The target is an HPr-rel-A system PqqD family protein from Actinomycetes.

Target sequence: MSAVFAKHVSYTRTEYGAVVLDKKKSRYWQLNPTAVLVADALEAGGSVDDAVQRVVTAFDVDAGRARQDVTALLAQWRAAGVLRR

Starting minibinder sequence: HMTWKEKMDKYEKEYAEKDPKYAVVFRVLRKGEELGRPPSIEFTKEDVLRLVKEEGGGEFSEEESEEVVEKVFDMLELLAAPN

Predicted structure:
């Protein structure tokens, strides 16, 4: 059971990303490595701050920029209705 | 282990022999890895239908294209299932 994604959503890792499938609405997302890192951090029980820090460390990018990207990504997923909460 | 692209290419070849109508499913699924610029790229059912028509090269009727779209989602569910 995913800590991040709703029960009707499946999360499947690929070699360079992941696929998120919304089984109720017949749509899916292809995730790049940044999005996978965020999903993995939150699935492990991490906070949004933890996810931001992982992105900064992995890609050596500005923390403000990373926070904007993580926030936008989560807003996209929440608006789509694929997050557990 | 095989990459997503290599796995889709393998299934495309297998389906070209056993059920050619659905080989295009795997060309559609492969496209997501090629378009990985945004962190999360959404493919709605309408997006998938458009890709099926493009990848099918005009060989499908509208009804056949919709059947292929359904198969794309069926295959995604199968690929997401535990081993």
């Amino acid at each position: 059971m995913s800590a991040v994604f709703a029960k009707h959503v499946s999360y499947t890792r690929t070699e360079y990303g992941a696929v998120v499938l919304d089984k109720k609405k017949s749509r899916y997302w292809q995730l790049n490595p940044t999005a996978v890192l965020v999903a993995d951090a939150l699935e492990a029980g991490g906070s949004v701050d933890d996810a931001v820090q992982r992105v900064v460390t992995a890609f050596d990018v500005d923390a403000g920029r990373a926070r904007q990207d993580v926030t936008a990504l989560l807003a996209q997923w929440r608006a789509a209705g694929v997050l557990r909460r | 282990h095989m990459t997503w692209k290599e796995k889709m290419d393998k299934y495309e070849k297998e389906y070209a022999e056993k059920d050619p109508k659905y080989a295009v499913v795997f060309r559609v699924l492969r496209k997501g890895e090629e378009l990985g610029r945004p962190p999360s790229i959404e493919f709605t059912k309408e997006d998938v239908l458009r890709l099926v028509k493009e990848e099918g090269g005009g060989e499908f009727s509208e009804e056949e294209s919709e059947e292929v779209v359904e198969k794309v989602f069926d295959m995604l569910e199968l690929l997401a299932a535990p081993n």

All structures and binding effects described here are computed, not measured in a laboratory.

## Variant 1: p.Phe73Ile

In the starting binder, the first template, Phe73 of helix 4 rests against target Leu21, Ser26, Arg27 and Tyr28. Against the target, p.Phe73Ile makes for a far worse predicted binder. No reliable bound structure emerges, perhaps because a short, branched side chain cannot cover the ring's patch.

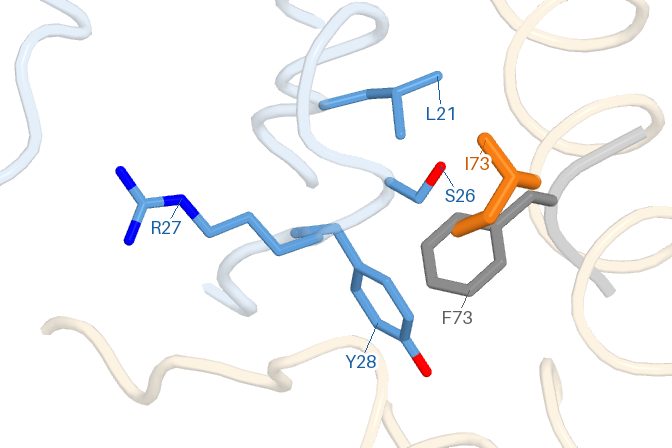
The p.Phe73Ile change, with the old side chain gray, the new one orange, and target Leu21, Ser26, Arg27 and Tyr28 blue. The close-ups each come from a single predicted structure, whose polar contacts are dashed; the text goes by what most predictions agree on, which may be fewer bonds.

## Variant 2: p.Ser40His

Binder Ser40, in strand 1, hydrogen-bonds to target Trp77 and, through its backbone, to Gln76. The binder bearing p.Ser40His is predicted to stick worse than the template. Its placement is uncertain; histidine may be too bulky here.

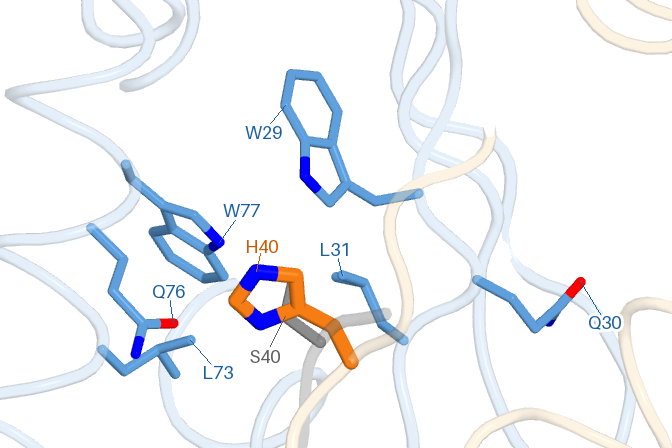
The p.Ser40His change near target Trp29, Gln76 and Trp77.

## Variant 3: p.Glu77Met

Binder Glu77, in helix 4, lies against target Leu21 and Lys23. In the model, p.Glu77Met leaves the binder about as sticky as before and is not kept. Methionine touches the same residues, suggesting that the negative charge is dispensable.

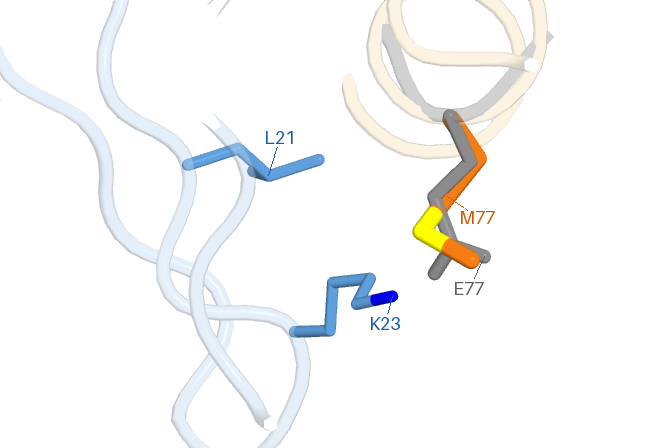
The p.Glu77Met change beside target Leu21 and Lys23.

## Variant 4: p.Val48Phe

Binder Val48, in helix 3, only grazes target Tyr28. With p.Val48Phe, the binder is expected to bind far less avidly. No convincing complex forms in the model. The large ring may crowd the binder's own core or the interface.

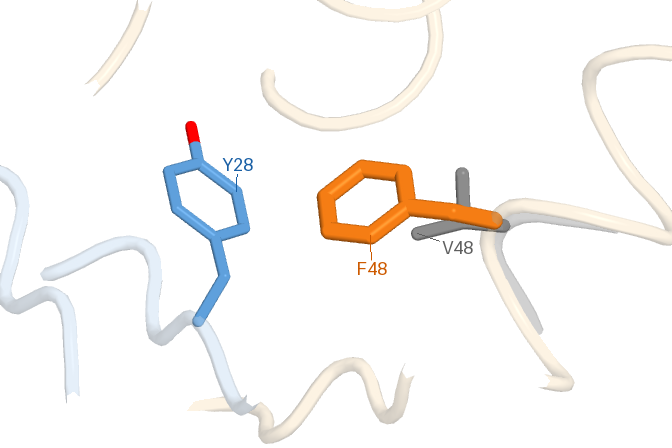
The p.Val48Phe change near target Tyr28.

## Variant 5: p.Phe43Leu

Binder Phe43, in strand 1, pairs backbones with target Tyr28 and leans on Tyr28 and Gln30. With p.Phe43Leu in place, predicted binding rises sharply, and this variant becomes the template. Leucine keeps both Tyr28 interactions but leaves Gln30, while binder Phe73 loses target Leu21. Since contacts are only lost, the gain may reflect an easier fit for a smaller, nonaromatic side chain.

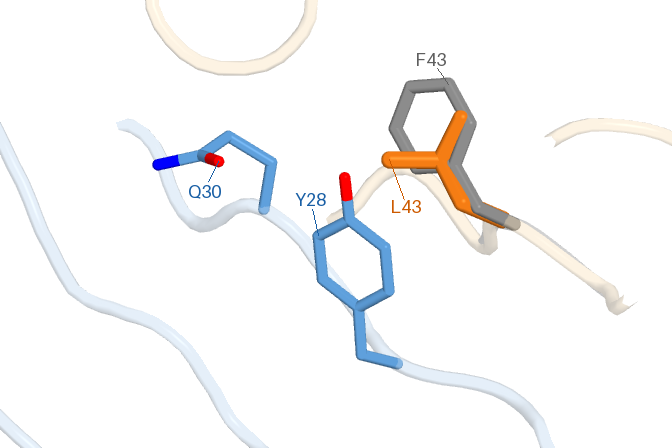
The p.Phe43Leu change beside target Tyr28 and Gln30.

## Variant 6: p.Leu43Met

Binder Leu43 now holds target Tyr28 through backbone and side chain. Against the target, p.Leu43Met makes for an essentially unchanged binder in the prediction, so leucine stays. Methionine preserves both interactions, and either nonaromatic, hydrophobic residue seems to fit.

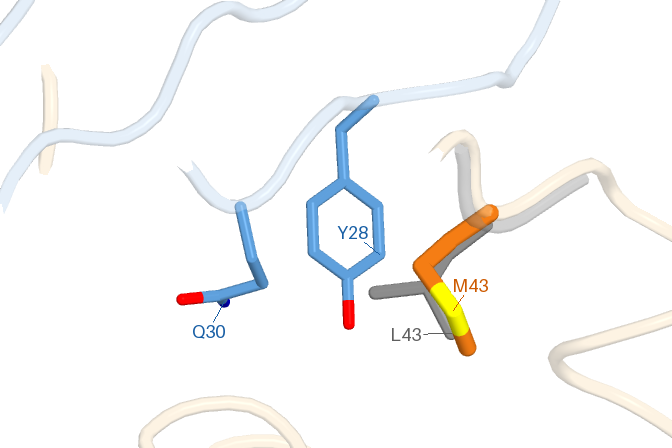
The p.Leu43Met change beside target Tyr28 and Gln30.

## Variant 7: p.Glu70Asp

Binder Glu70, in helix 4, has no lasting contact with the target. The binder bearing p.Glu70Asp is computed to stick about as well as the template, which is retained. Aspartate also stays clear of the target and keeps the charge, so probably little is disturbed.

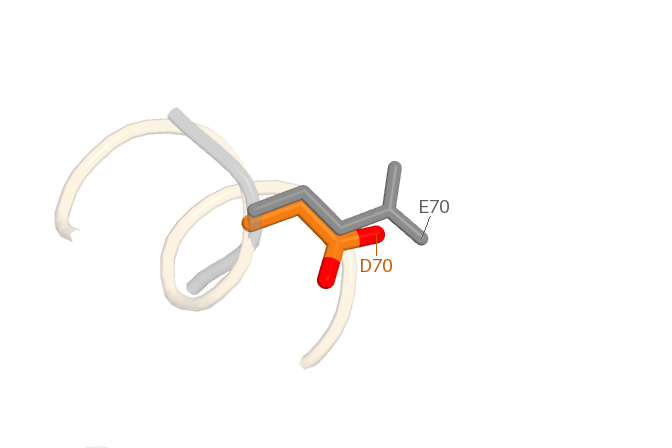
The p.Glu70Asp change, with no target residue close enough to show.

## Variant 8: p.Glu42Phe

Binder Glu42, in strand 1, forms a salt bridge with target Arg27 and lies against Trp29. In the model, p.Glu42Phe renders the binder much less sticky. It cannot be placed reliably, plausibly because a bulky, neutral ring cannot replace the charge pairing with arginine.

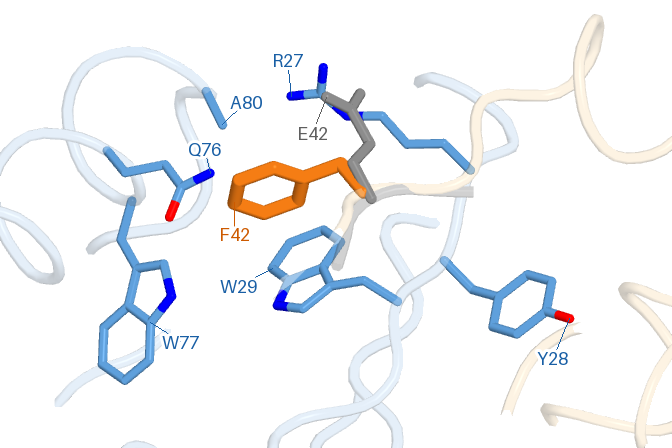
The p.Glu42Phe change near target Arg27, Tyr28 and Trp29.

## Variant 9: p.Trp4Leu

Binder Trp4, in helix 1, covers target Thr12, Thr14 and Val19. With p.Trp4Leu, the binder is expected to bind much less avidly. Leucine meets target Thr12, Arg13 and Thr14 but misses Val19. Binder Glu33 and Phe73 pick up target Gln30 and Leu21, respectively, which apparently cannot make up for the broad indole surface.

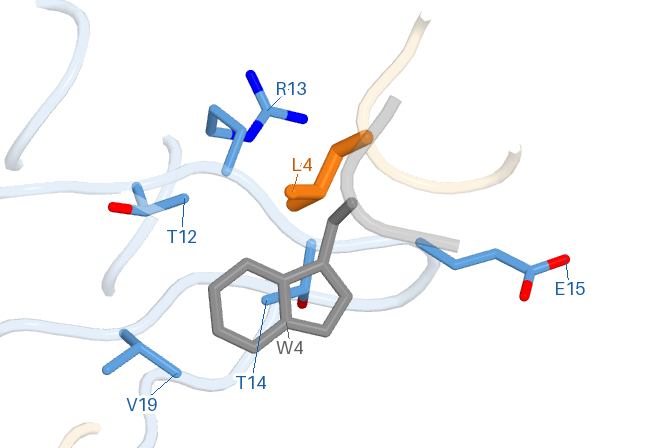
The p.Trp4Leu change near target Thr12, Arg13, Thr14 and Val19.

## Variant 10: p.Phe73Met

The template's Phe73 contacts target Ser26, Arg27 and Tyr28. With p.Phe73Met in place, predicted binding falls steeply. Methionine keeps Ser26 and Arg27 but loses Tyr28, and binder Lys45 loses its backbone hydrogen bond with target Ser26. The rigid ring may help seat that neighboring backbone.

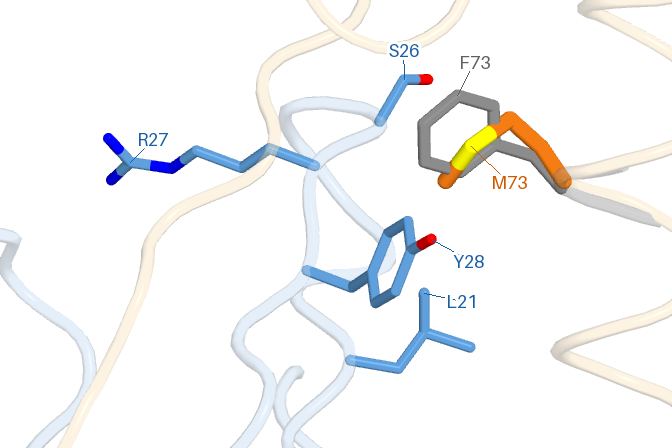
The p.Phe73Met change near target Ser26, Arg27 and Tyr28.

## Variant 11: p.Phe73Gln

Glutamine replaces binder Phe73 where it meets target Ser26, Arg27 and Tyr28. Against the target, p.Phe73Gln makes for a far worse predicted binder. No dependable binding arrangement is found; a flexible polar amide is probably a poor substitute for a flat hydrophobic face.

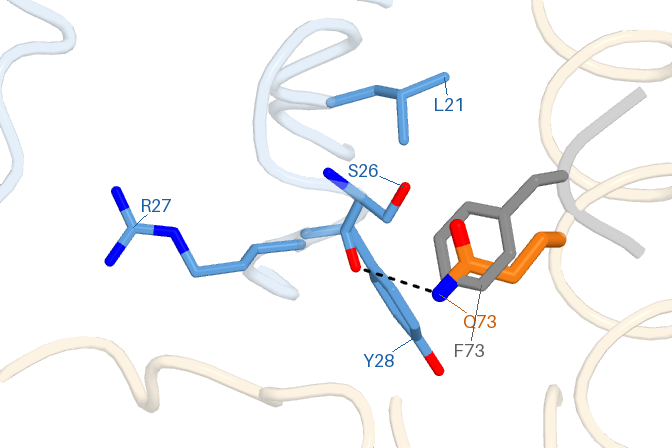
The p.Phe73Gln change near target Ser26, Arg27 and Tyr28.

## Variant 12: p.Trp4Asp

A small acid replaces binder Trp4, which spans target Thr12, Thr14 and Val19. The binder bearing p.Trp4Asp is predicted to stick far worse than the template. Aspartate reaches only target Arg13 and Thr14. Binder Met8 gains contact with target Glu15 and Tyr16, but binder Asp9 comes close to the like-charged Glu15. Lost hydrophobic coverage is the likely cause, possibly compounded by repulsion.

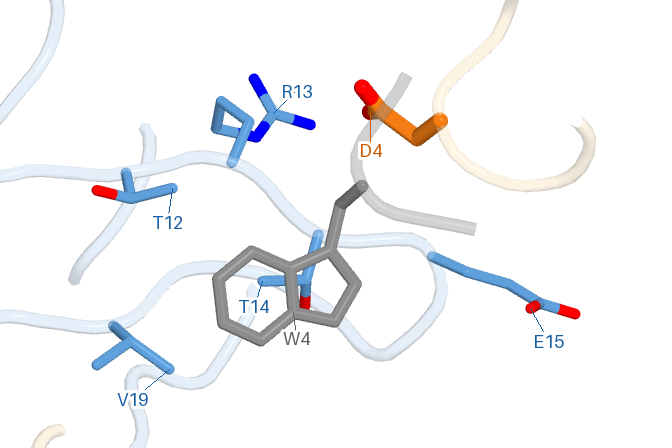
The p.Trp4Asp change near target Arg13, Thr14, Glu15 and Val19.

## Variant 13: p.Pro38Gly

Binder Pro38, in a loop, just brushes target Asn32. In the model, p.Pro38Gly renders the binder stickier, and the change joins p.Phe43Leu in the template. The Gly38 backbone hydrogen-bonds to Asn32, while binder Pro39 loses its own bond there. Binder Ser40 trades its bonds with target Gln76 and Trp77 for bonds with Asn32 and contact with Leu31. Glycine's flexibility may let the loop settle more comfortably.

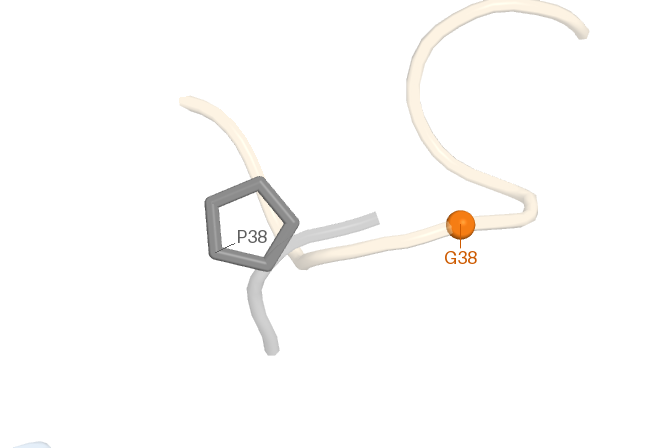
The p.Pro38Gly change, with the old binder laid onto the new pose and no target residue close enough to show.

## Variant 14: p.Leu76Tyr

Binder Leu76, in helix 4, nestles against target Leu21 and Tyr28. With p.Leu76Tyr, the binder is expected to bind far less avidly. Tyrosine keeps both partners, reaches target Val19 and hydrogen-bonds to Gln30, but binder Trp4 loses Val19. The larger side chain may win its contacts at the tryptophan's expense.

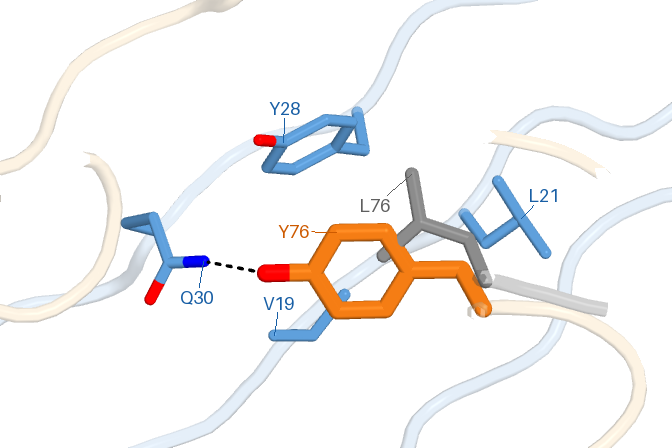
The p.Leu76Tyr change among target Val19, Leu21, Tyr28 and Gln30.

## Variant 15: p.Glu59Gln

Binder Glu59 sits in a loop without a consistent target partner. With p.Glu59Gln in place, predicted binding rises, and the template takes on this change too. Glutamine has no such partner either. Binder Pro39 regains its bond with target Asn32, and binder Ser40 its bonds with target Gln76 and Trp77. Binder Gly38 releases Asn32, and Ser40 leaves target Leu31 and the Asn32 backbone. These indirect shifts do not clearly explain the gain.

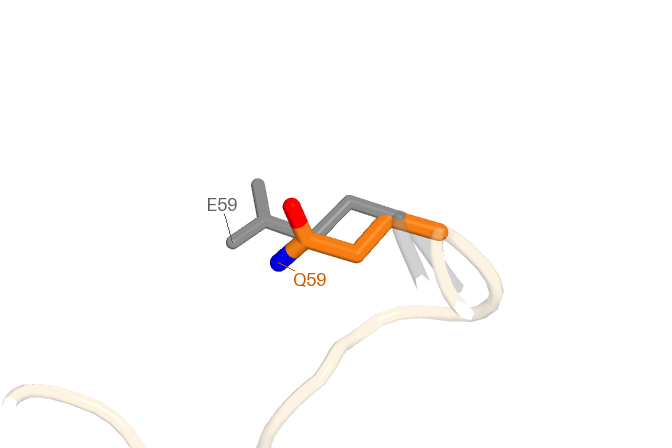
The p.Glu59Gln change, with no target residue close enough to show.

## Variant 16: p.Lys45His

Binder Lys45, in helix 3, touches target Ser26 and shares a backbone hydrogen bond with it. Against the target, p.Lys45His makes for a much worse predicted binder. Histidine keeps both interactions, while binder Phe73 gains target Leu21 and binder Trp4 loses target Thr12. The contacts leave so large a drop unexplained.

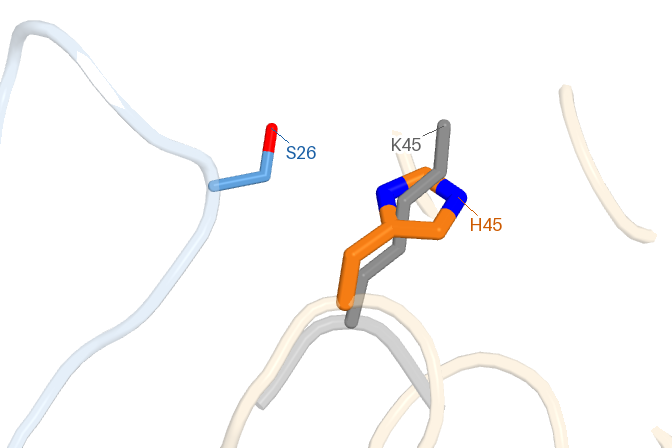
The p.Lys45His change beside target Ser26.

## Variant 17: p.Leu43Phe

Binder Leu43, which pairs with and rests on target Tyr28, reverts to its starting identity. The binder bearing p.Leu43Phe is computed to stick far worse than the template. The ring keeps Tyr28 and regains target Gln30; binder Thr3 bonds to target Glu15, and binder Glu33 to target Thr14 and Glu15. However, binder Trp4 and Lys45 lose their packing against target Val19 and Ser26, respectively, again suggesting that the ring fits awkwardly.

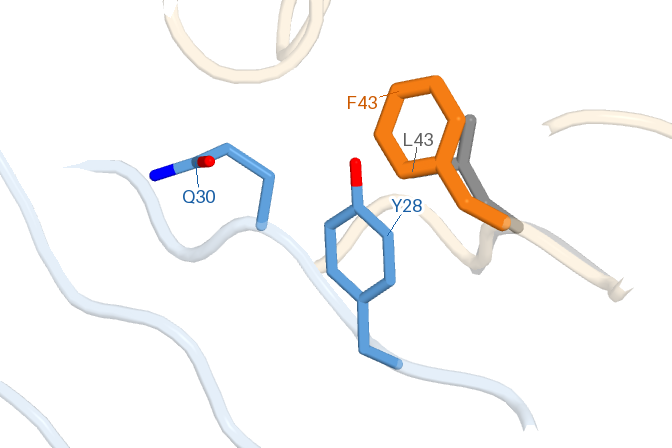
The p.Leu43Phe change beside target Tyr28 and Gln30.

## Variant 18: p.Phe73Leu

Binder Phe73 still lies across target Ser26, Arg27 and Tyr28. In the model, p.Phe73Leu renders the binder far less sticky. Leucine retains only Ser26, and binder residues 38 to 40 shift back toward their contacts in variant 13. As with the other replacements here, the missing aromatic face is the likely cause.

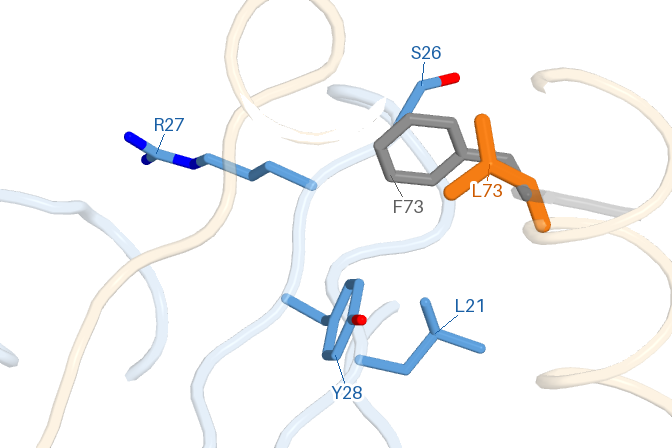
The p.Phe73Leu change near target Ser26, Arg27 and Tyr28.

## What the predictions favor

The best design carries p.Pro38Gly/p.Phe43Leu/p.Glu59Gln and is predicted to bind far better than the start, with a confidently modelled interface.

Final sequence: HMTWKEKMDKYEKEYAEKDPKYAVVFRVLRKGEELGRGPSIELTKEDVLRLVKEEGGGQFSEEESEEVVEKVFDMLELLAAPN

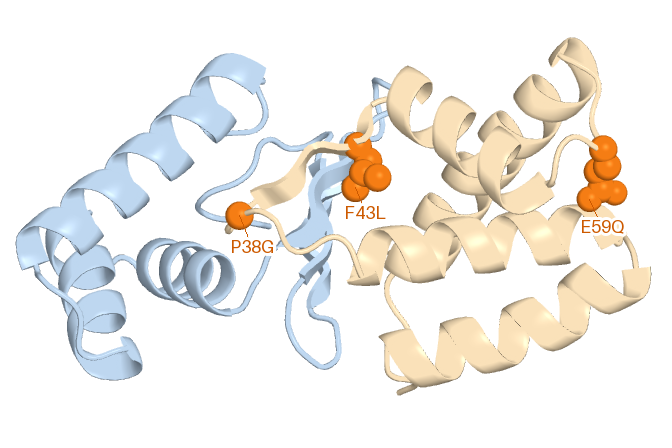
The final complex, with the target pale blue, the binder pale orange and the changed side chains as orange spheres.

The predictions favor a row of backbone hydrogen bonds joining binder Pro39, Ile41, Leu43 and Lys45 to target Asn32, Gln30, Tyr28 and Ser26, respectively. Along this stretch of the binder, they prefer flexible glycine at 38, small serine at 40, glutamate at 42 facing target Arg27, leucine or methionine at 43, and lysine over histidine at 45.

Around it, they favor aromatic rings at binder Trp4, over target Thr12, Thr14 and Val19, and at binder Phe73, over target Ser26 to Tyr28. Binder position 76 suits leucine, 77 accepts glutamate or methionine, and 59 does better with glutamine for unclear reasons. The models argue against giving up either ring, or placing bulky rings at binder positions 40, 42, 43, 48 or 76, even where they add contacts.